The target is a DUF1902 domain-containing protein from Cyanophyceae, or possibly one domain of it. The site combines β-strands, their adjoining loops and one face of a helix.

Target sequence: MERVVKNVSMVNPHRYKVEAFWDQDAEVWIAQSEDVAGLVTESPTLEELTLKLKQMIPELLVANHLITPNTRQSITFELTTRREEYISVA

Starting nanobody (VHH): QLQLVESGGGLVQAGGSMRLSCAASGSISNDVMGWHRQAPGKQRELVAAILGRATSYDDSVKGRFTISRDNTKNTVYLQMNSLKVEDTAVYYCARGDRGNARYWYWGQGTQVTVSS

Predicted complex (target, then binder):
Amino acid sequence: MERVVKNVSMVNPHRYKVEAFWDQDAEVWIAQSEDVAGLVTESPTLEELTLKLKQMIPELLVANHLITPNTRQSITFELTTRREEYISVA
Amino acid sequence: QLQLVESGGGLVQAGGSMRLSCAASGSISNDVMGWHRQAPGKQRELVAAILGRATSYDDSVKGRFTISRDNTKNTVYLQMNSLKVEDTAVYYCARGDRGNARYWYWGQGTQVTVSS
């Protein structure tokens, strides 16, 4: 088990980086990725965004011909967020 | 029914530049828009996608191609610089849901041919 488990879980060893930034006007998190071609999406919360990314990343990797569908592969991604807020100080 | 019409394709020498346009018959301001391409004998592949101010590119075109949109004209653009023979393909404009893995509307395509 231990010997085979490493090979099965590391079919694609790259950690996919996803960036999300808060859009003040639209009141959503906008996500994009330099690692996952075609990844552009939005969600009002980071929790919803994370669930959406879990669905979208494998779909895009299949569409980009980087993985085959239904192979039960493990995929890792890193979500980095940025939110800039304006604070008035009297 | 939403229609997408590509223009701007043609013949260009390697190292040259070309701008593709995709005119939509309706509003695209809230949509994921993308450019895809298909070379002879190859599968259709994503080139670039845009949603709001977010963009994404295939590695093969990063630094050379730029996707943009003009919501007042319902138009998406693909600026292609430093063109290579490998960029030769039919380029399709597409509109999809916010998941952008699924594109429902496709243009007819415009041929881009890069000569060596």

Numbering runs sequentially along each chain, without an antibody scheme. The binder's CDR2 lies against target Q32 and the stretch from G38 to E42, while CDR3 reaches target T41, E42 and the helix at E59 and L60. All structures and binding effects here are model predictions, so experiments might show otherwise. Each variant is compared with its parent, the best design so far.

What happens with G99V, at a CDR3 glycine that only grazes target M56? The modelled interaction gets weaker. Valine makes just glancing contact with target Q55 and M56, so it may restrict the loop while adding little packing.

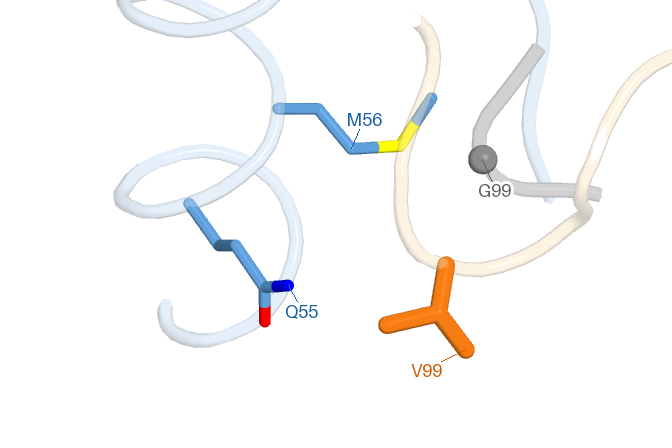
G99V near target Q55 and M56, with the old side chain gray, the new one orange and target residues blue. These views use one predicted model apiece and draw its polar contacts as dashes; the discussion ignores those that don't recur across predictions.

CDR2's S56 rests on target G38 and hydrogen-bonds to the backbone of S33, V36 and G38. How does S56T fare? It is predicted to be neutral, and the parent stays. In a shifted pose, threonine bonds to the backbone of target G38 and L39. Binder G99 gains a backbone bond to target T41 while binder V32 and Q43 lose contacts, so the changes may cancel.

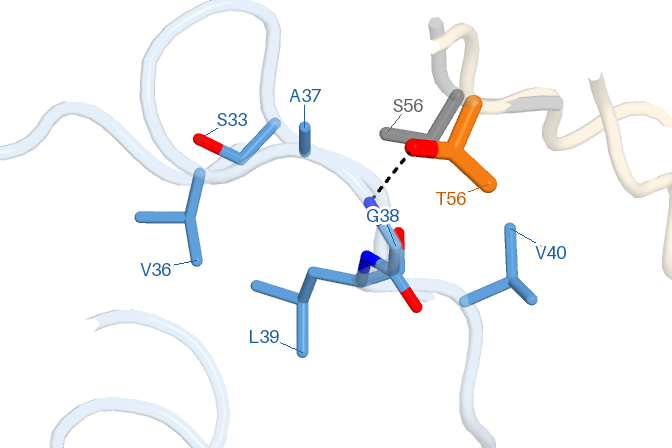
S56T beside target S33 and V36 through V40.

What if S56G removes that backbone-binding hydroxyl while G99T replaces the glycine near target M56? Computed binding goes down sharply. No reliable pose emerges, so contacts offer no explanation, and neither mutation can be blamed alone.

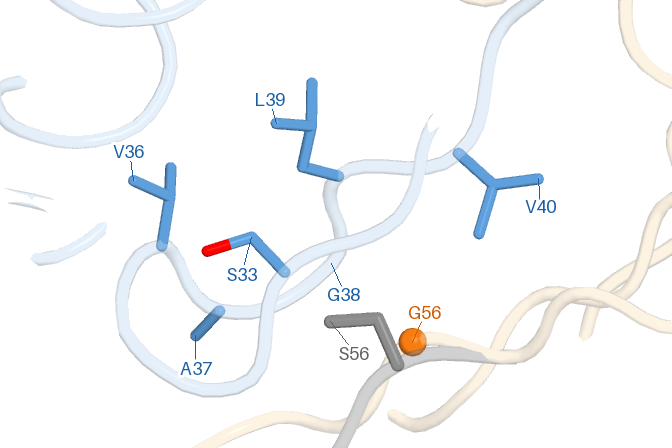
S56G beside target S33 and V36 through V40.

Does D58Y matter, at a CDR2 aspartate that brushes target A37? Predicted affinity is about unchanged, and the mutation is not kept. Although binder A49 and R102 lose contacts, tyrosine itself still only brushes A37, suggesting a peripheral position.

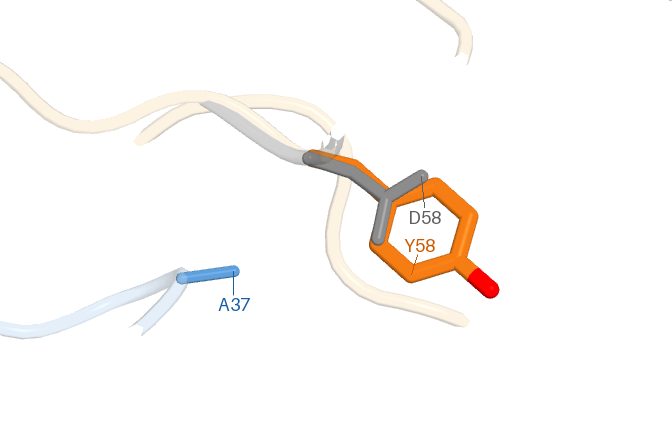
D58Y next to target A37.

In CDR3, N100 skims target M56 and A101 sits against target L60. What follows from N100G with A101I? The modelled interaction holds level, leaving the parent in place. Glycine makes only faint contacts, and isoleucine settles against target M56 and E59. Packing lost by binder L46 and A49 may offset any gain.

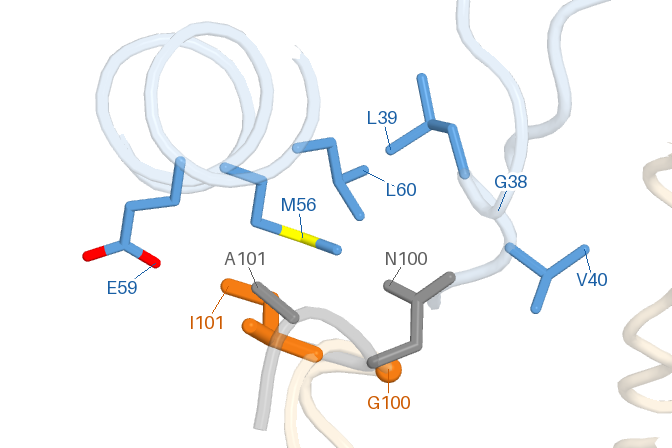
N100G and A101I with target G38, V40, M56, E59 and L60.

CDR1's N30 has no stable partner on the target. What does N30R do? It is expected to enhance affinity, and this variant becomes the parent. Arginine forms a salt bridge with target E42, which plausibly outweighs the packing lost by binder A49 and R53.

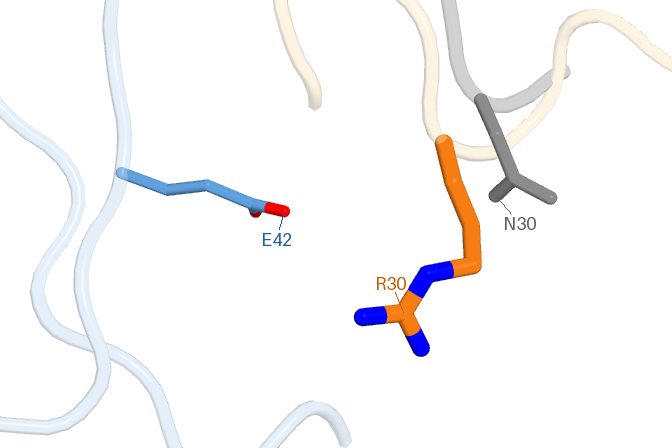
N30R with target E42.

Binder G99 lies near target M56, and binder R102 forms a salt bridge with target E59. How does G99D with R102L compare? The modelled interface improves, and both mutations are carried forward. Aspartate makes a salt bridge with target K52, while leucine gives up the E59 bridge and lightly touches target L60 and A63. Charge pairing may suit position 99 better than valine did, though neither mutation is tested alone.

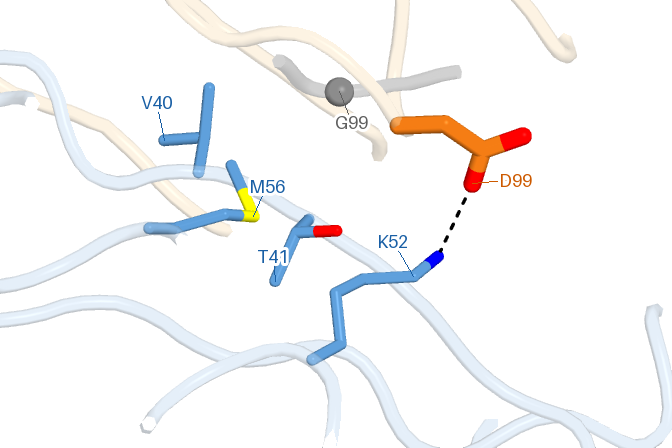
G99D among target V40, T41, K52 and M56.

In this parent, binder R30 only grazes target A26, while A101 still meets target L60. What comes of R30A plus A101G? The modelled interaction gets much weaker. A30 has no lasting contact, and G101 merely skims the helix. Lost packing, a looser loop and the missing positive charge could all contribute.

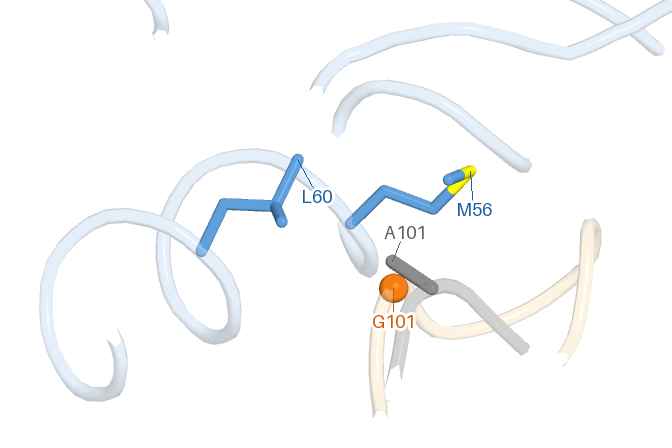
A101G near target M56 and L60.

What about R30T alone, replacing that arginine near target A26? Computed binding goes down. Threonine finds no steady partner. So faint a lost contact hardly explains the result, but arginine may offer longer-range attraction to this acidic target.

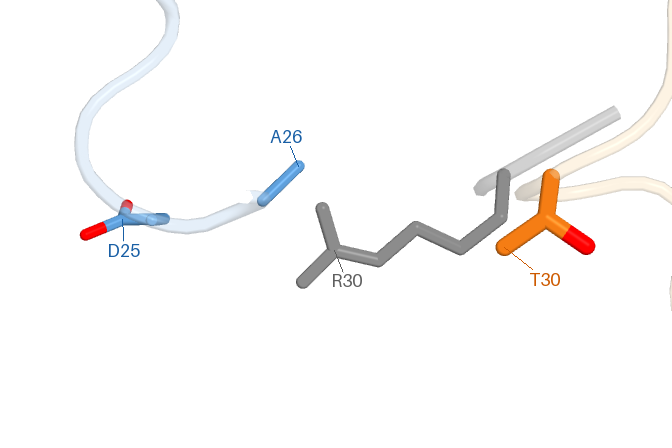
R30T near target D25 and A26.

CDR2's A54 lies against target Q32, and Y57 brushes target A37. How does A54I with Y57W turn out? The pair is predicted to be strongly deleterious. Isoleucine contacts target I30 and V40, while tryptophan stays marginal. Binder T55 and K62 lose their hydrogen bonds to target Q32 and E34, suggesting that added bulk displaces this segment, despite new framework contacts with target H65.

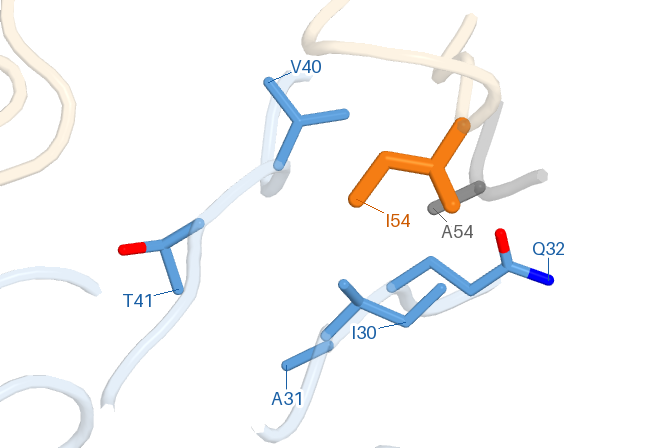
A54I among target I30, Q32 and V40.

CDR3's R98 makes a backbone hydrogen bond to target T41, and both packs and forms a salt bridge with target E42. What is the effect of R98P? The modelled interaction gets stronger, giving a new parent. Proline keeps the T41 bond and loses the E42 contacts. Its ring may hold the loop in a suitable shape, since contacts alone do not explain the gain.

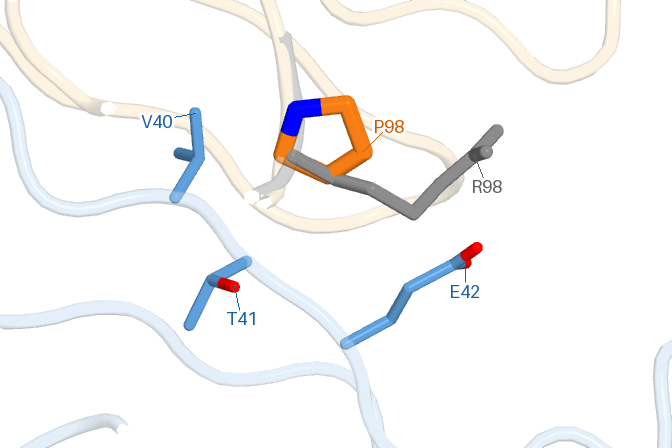
R98P beside target V40, T41 and E42.

Binder S56 still rests on target G38 and bonds to its backbone. What does S56V bring? It is expected to reduce affinity greatly. Valine touches target V40 but has no hydroxyl for the G38 bond, and binder K62 loses its bond to target E34. Similarly shaped threonine is tolerated in an earlier parent, so the hydroxyl appears to be what matters.

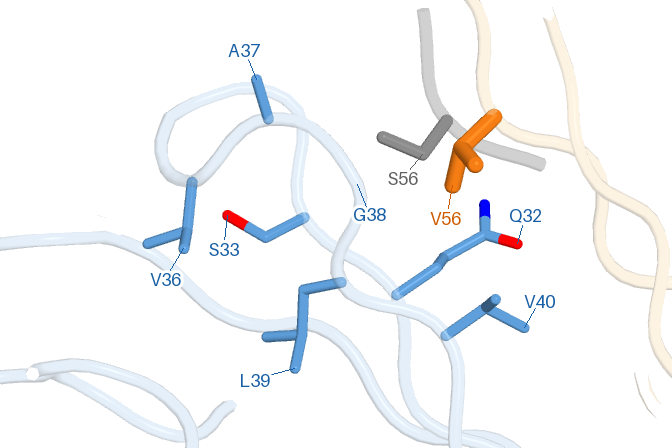
S56V with target Q32, S33 and V36 through V40.

Binder A101 contacts target L60, while L102 skims target E59, L60 and A63. What if A101V is combined with L102R, restoring the original arginine? The modelled interface deteriorates. Valine reaches both M56 and L60 on the target, but arginine does not recover its salt bridge or any steady contact. Either crowding at 101 or the loss of leucine could be responsible.

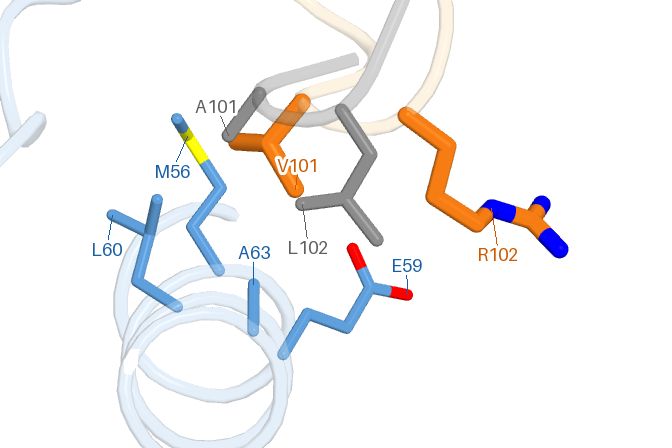
A101V and L102R facing target M56, E59, L60 and A63.

How does S56F with D58V fare, replacing the serine bonded to target G38 and the aspartate near target A37? Computed binding falls steeply, and the binder cannot be placed with confidence. A large ring with no hydroxyl probably fits poorly against this target loop, although D58V may contribute.

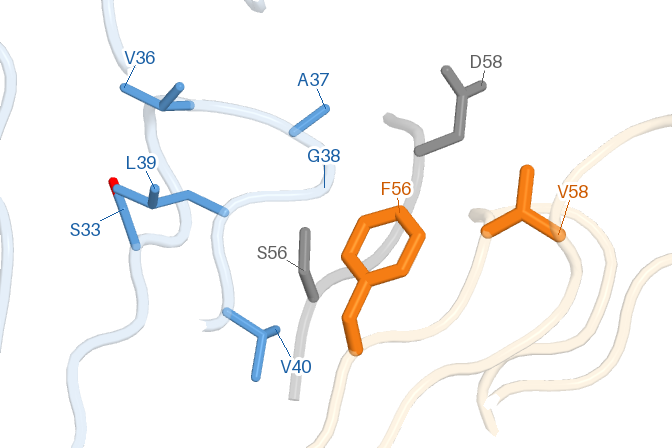
S56F and D58V beside target S33 and V36 through V40.

CDR1's V32 and CDR2's L51 both press on target V40, with L51 also covering T41 and E42. What results from V32L plus L51H? The modelled interface deteriorates markedly. Both residues still contact V40, and histidine hydrogen-bonds to target E42 but leaves T41. Extra bulk or polarity may disturb a snug hydrophobic patch; the two effects are not separated.

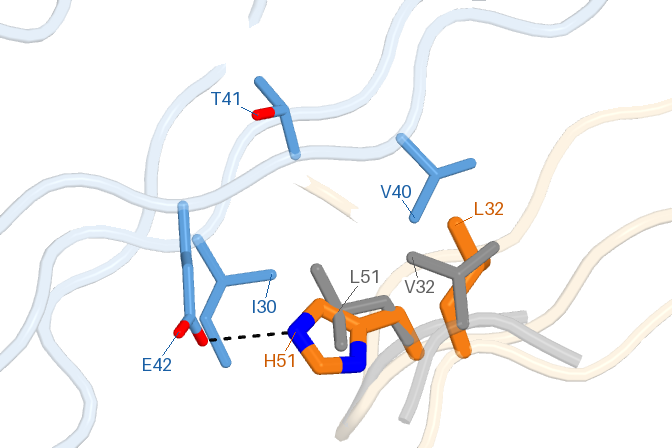
V32L and L51H around target I30, V40, T41 and E42.

CDR2's A49 makes slight contact with target V40. What does A49R do? It is predicted to be deleterious. Arginine bonds to the backbone of target G38 and lies against G38 and V40, so the contacts do not explain the loss. Burying an unpaired charge may cost more than they return.

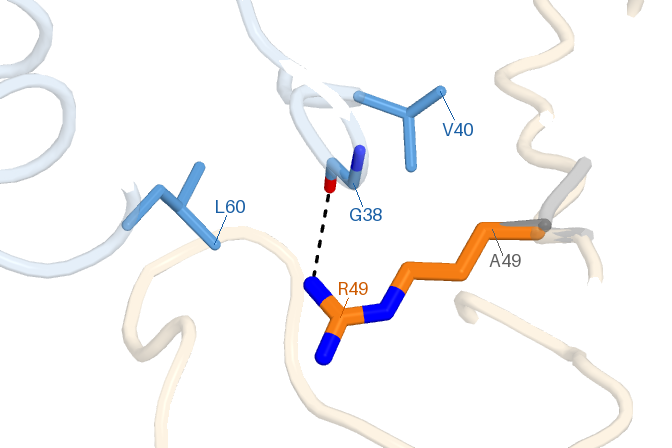
A49R with target G38, V40 and L60.

The best design carries N30R, R98P, G99D and R102L. Its predicted binding is far better than the starting design's, and its interface is modelled with moderate confidence.

Final sequence: QLQLVESGGGLVQAGGSMRLSCAASGSISRDVMGWHRQAPGKQRELVAAILGRATSYDDSVKGRFTISRDNTKNTVYLQMNSLKVEDTAVYYCARGDPDNALYWYWGQGTQVTVSS

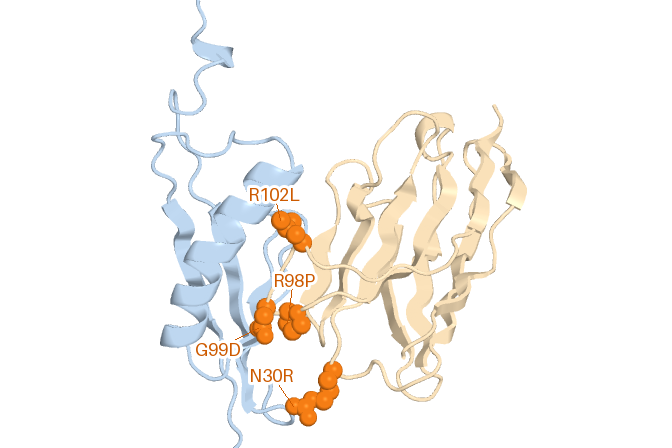
The final complex, with the target pale blue, the binder pale orange and side chains that differ from the start as orange spheres.

Against this target, the predictions favor a small hydroxyl side chain at binder position 56 to bond with the backbone of target G38, and modest hydrophobic residues, V32 and L51, over target V40. Binder A54 and T55 meet target Q32, supported by R53 on target F21 and K62 on target E34. In CDR3, they favor proline at 98 beside target T41, aspartate at 99 facing target K52 together with leucine at 102, and alanine at 101 against target L60. Arginine is preferred at 30, even without a lasting salt bridge. They disfavor losing the hydroxyl at 56, placing arginine at 49 or valine at 99, and the paired changes that add bulk at 32 and 51 or at 54 and 57, even when new contacts appear.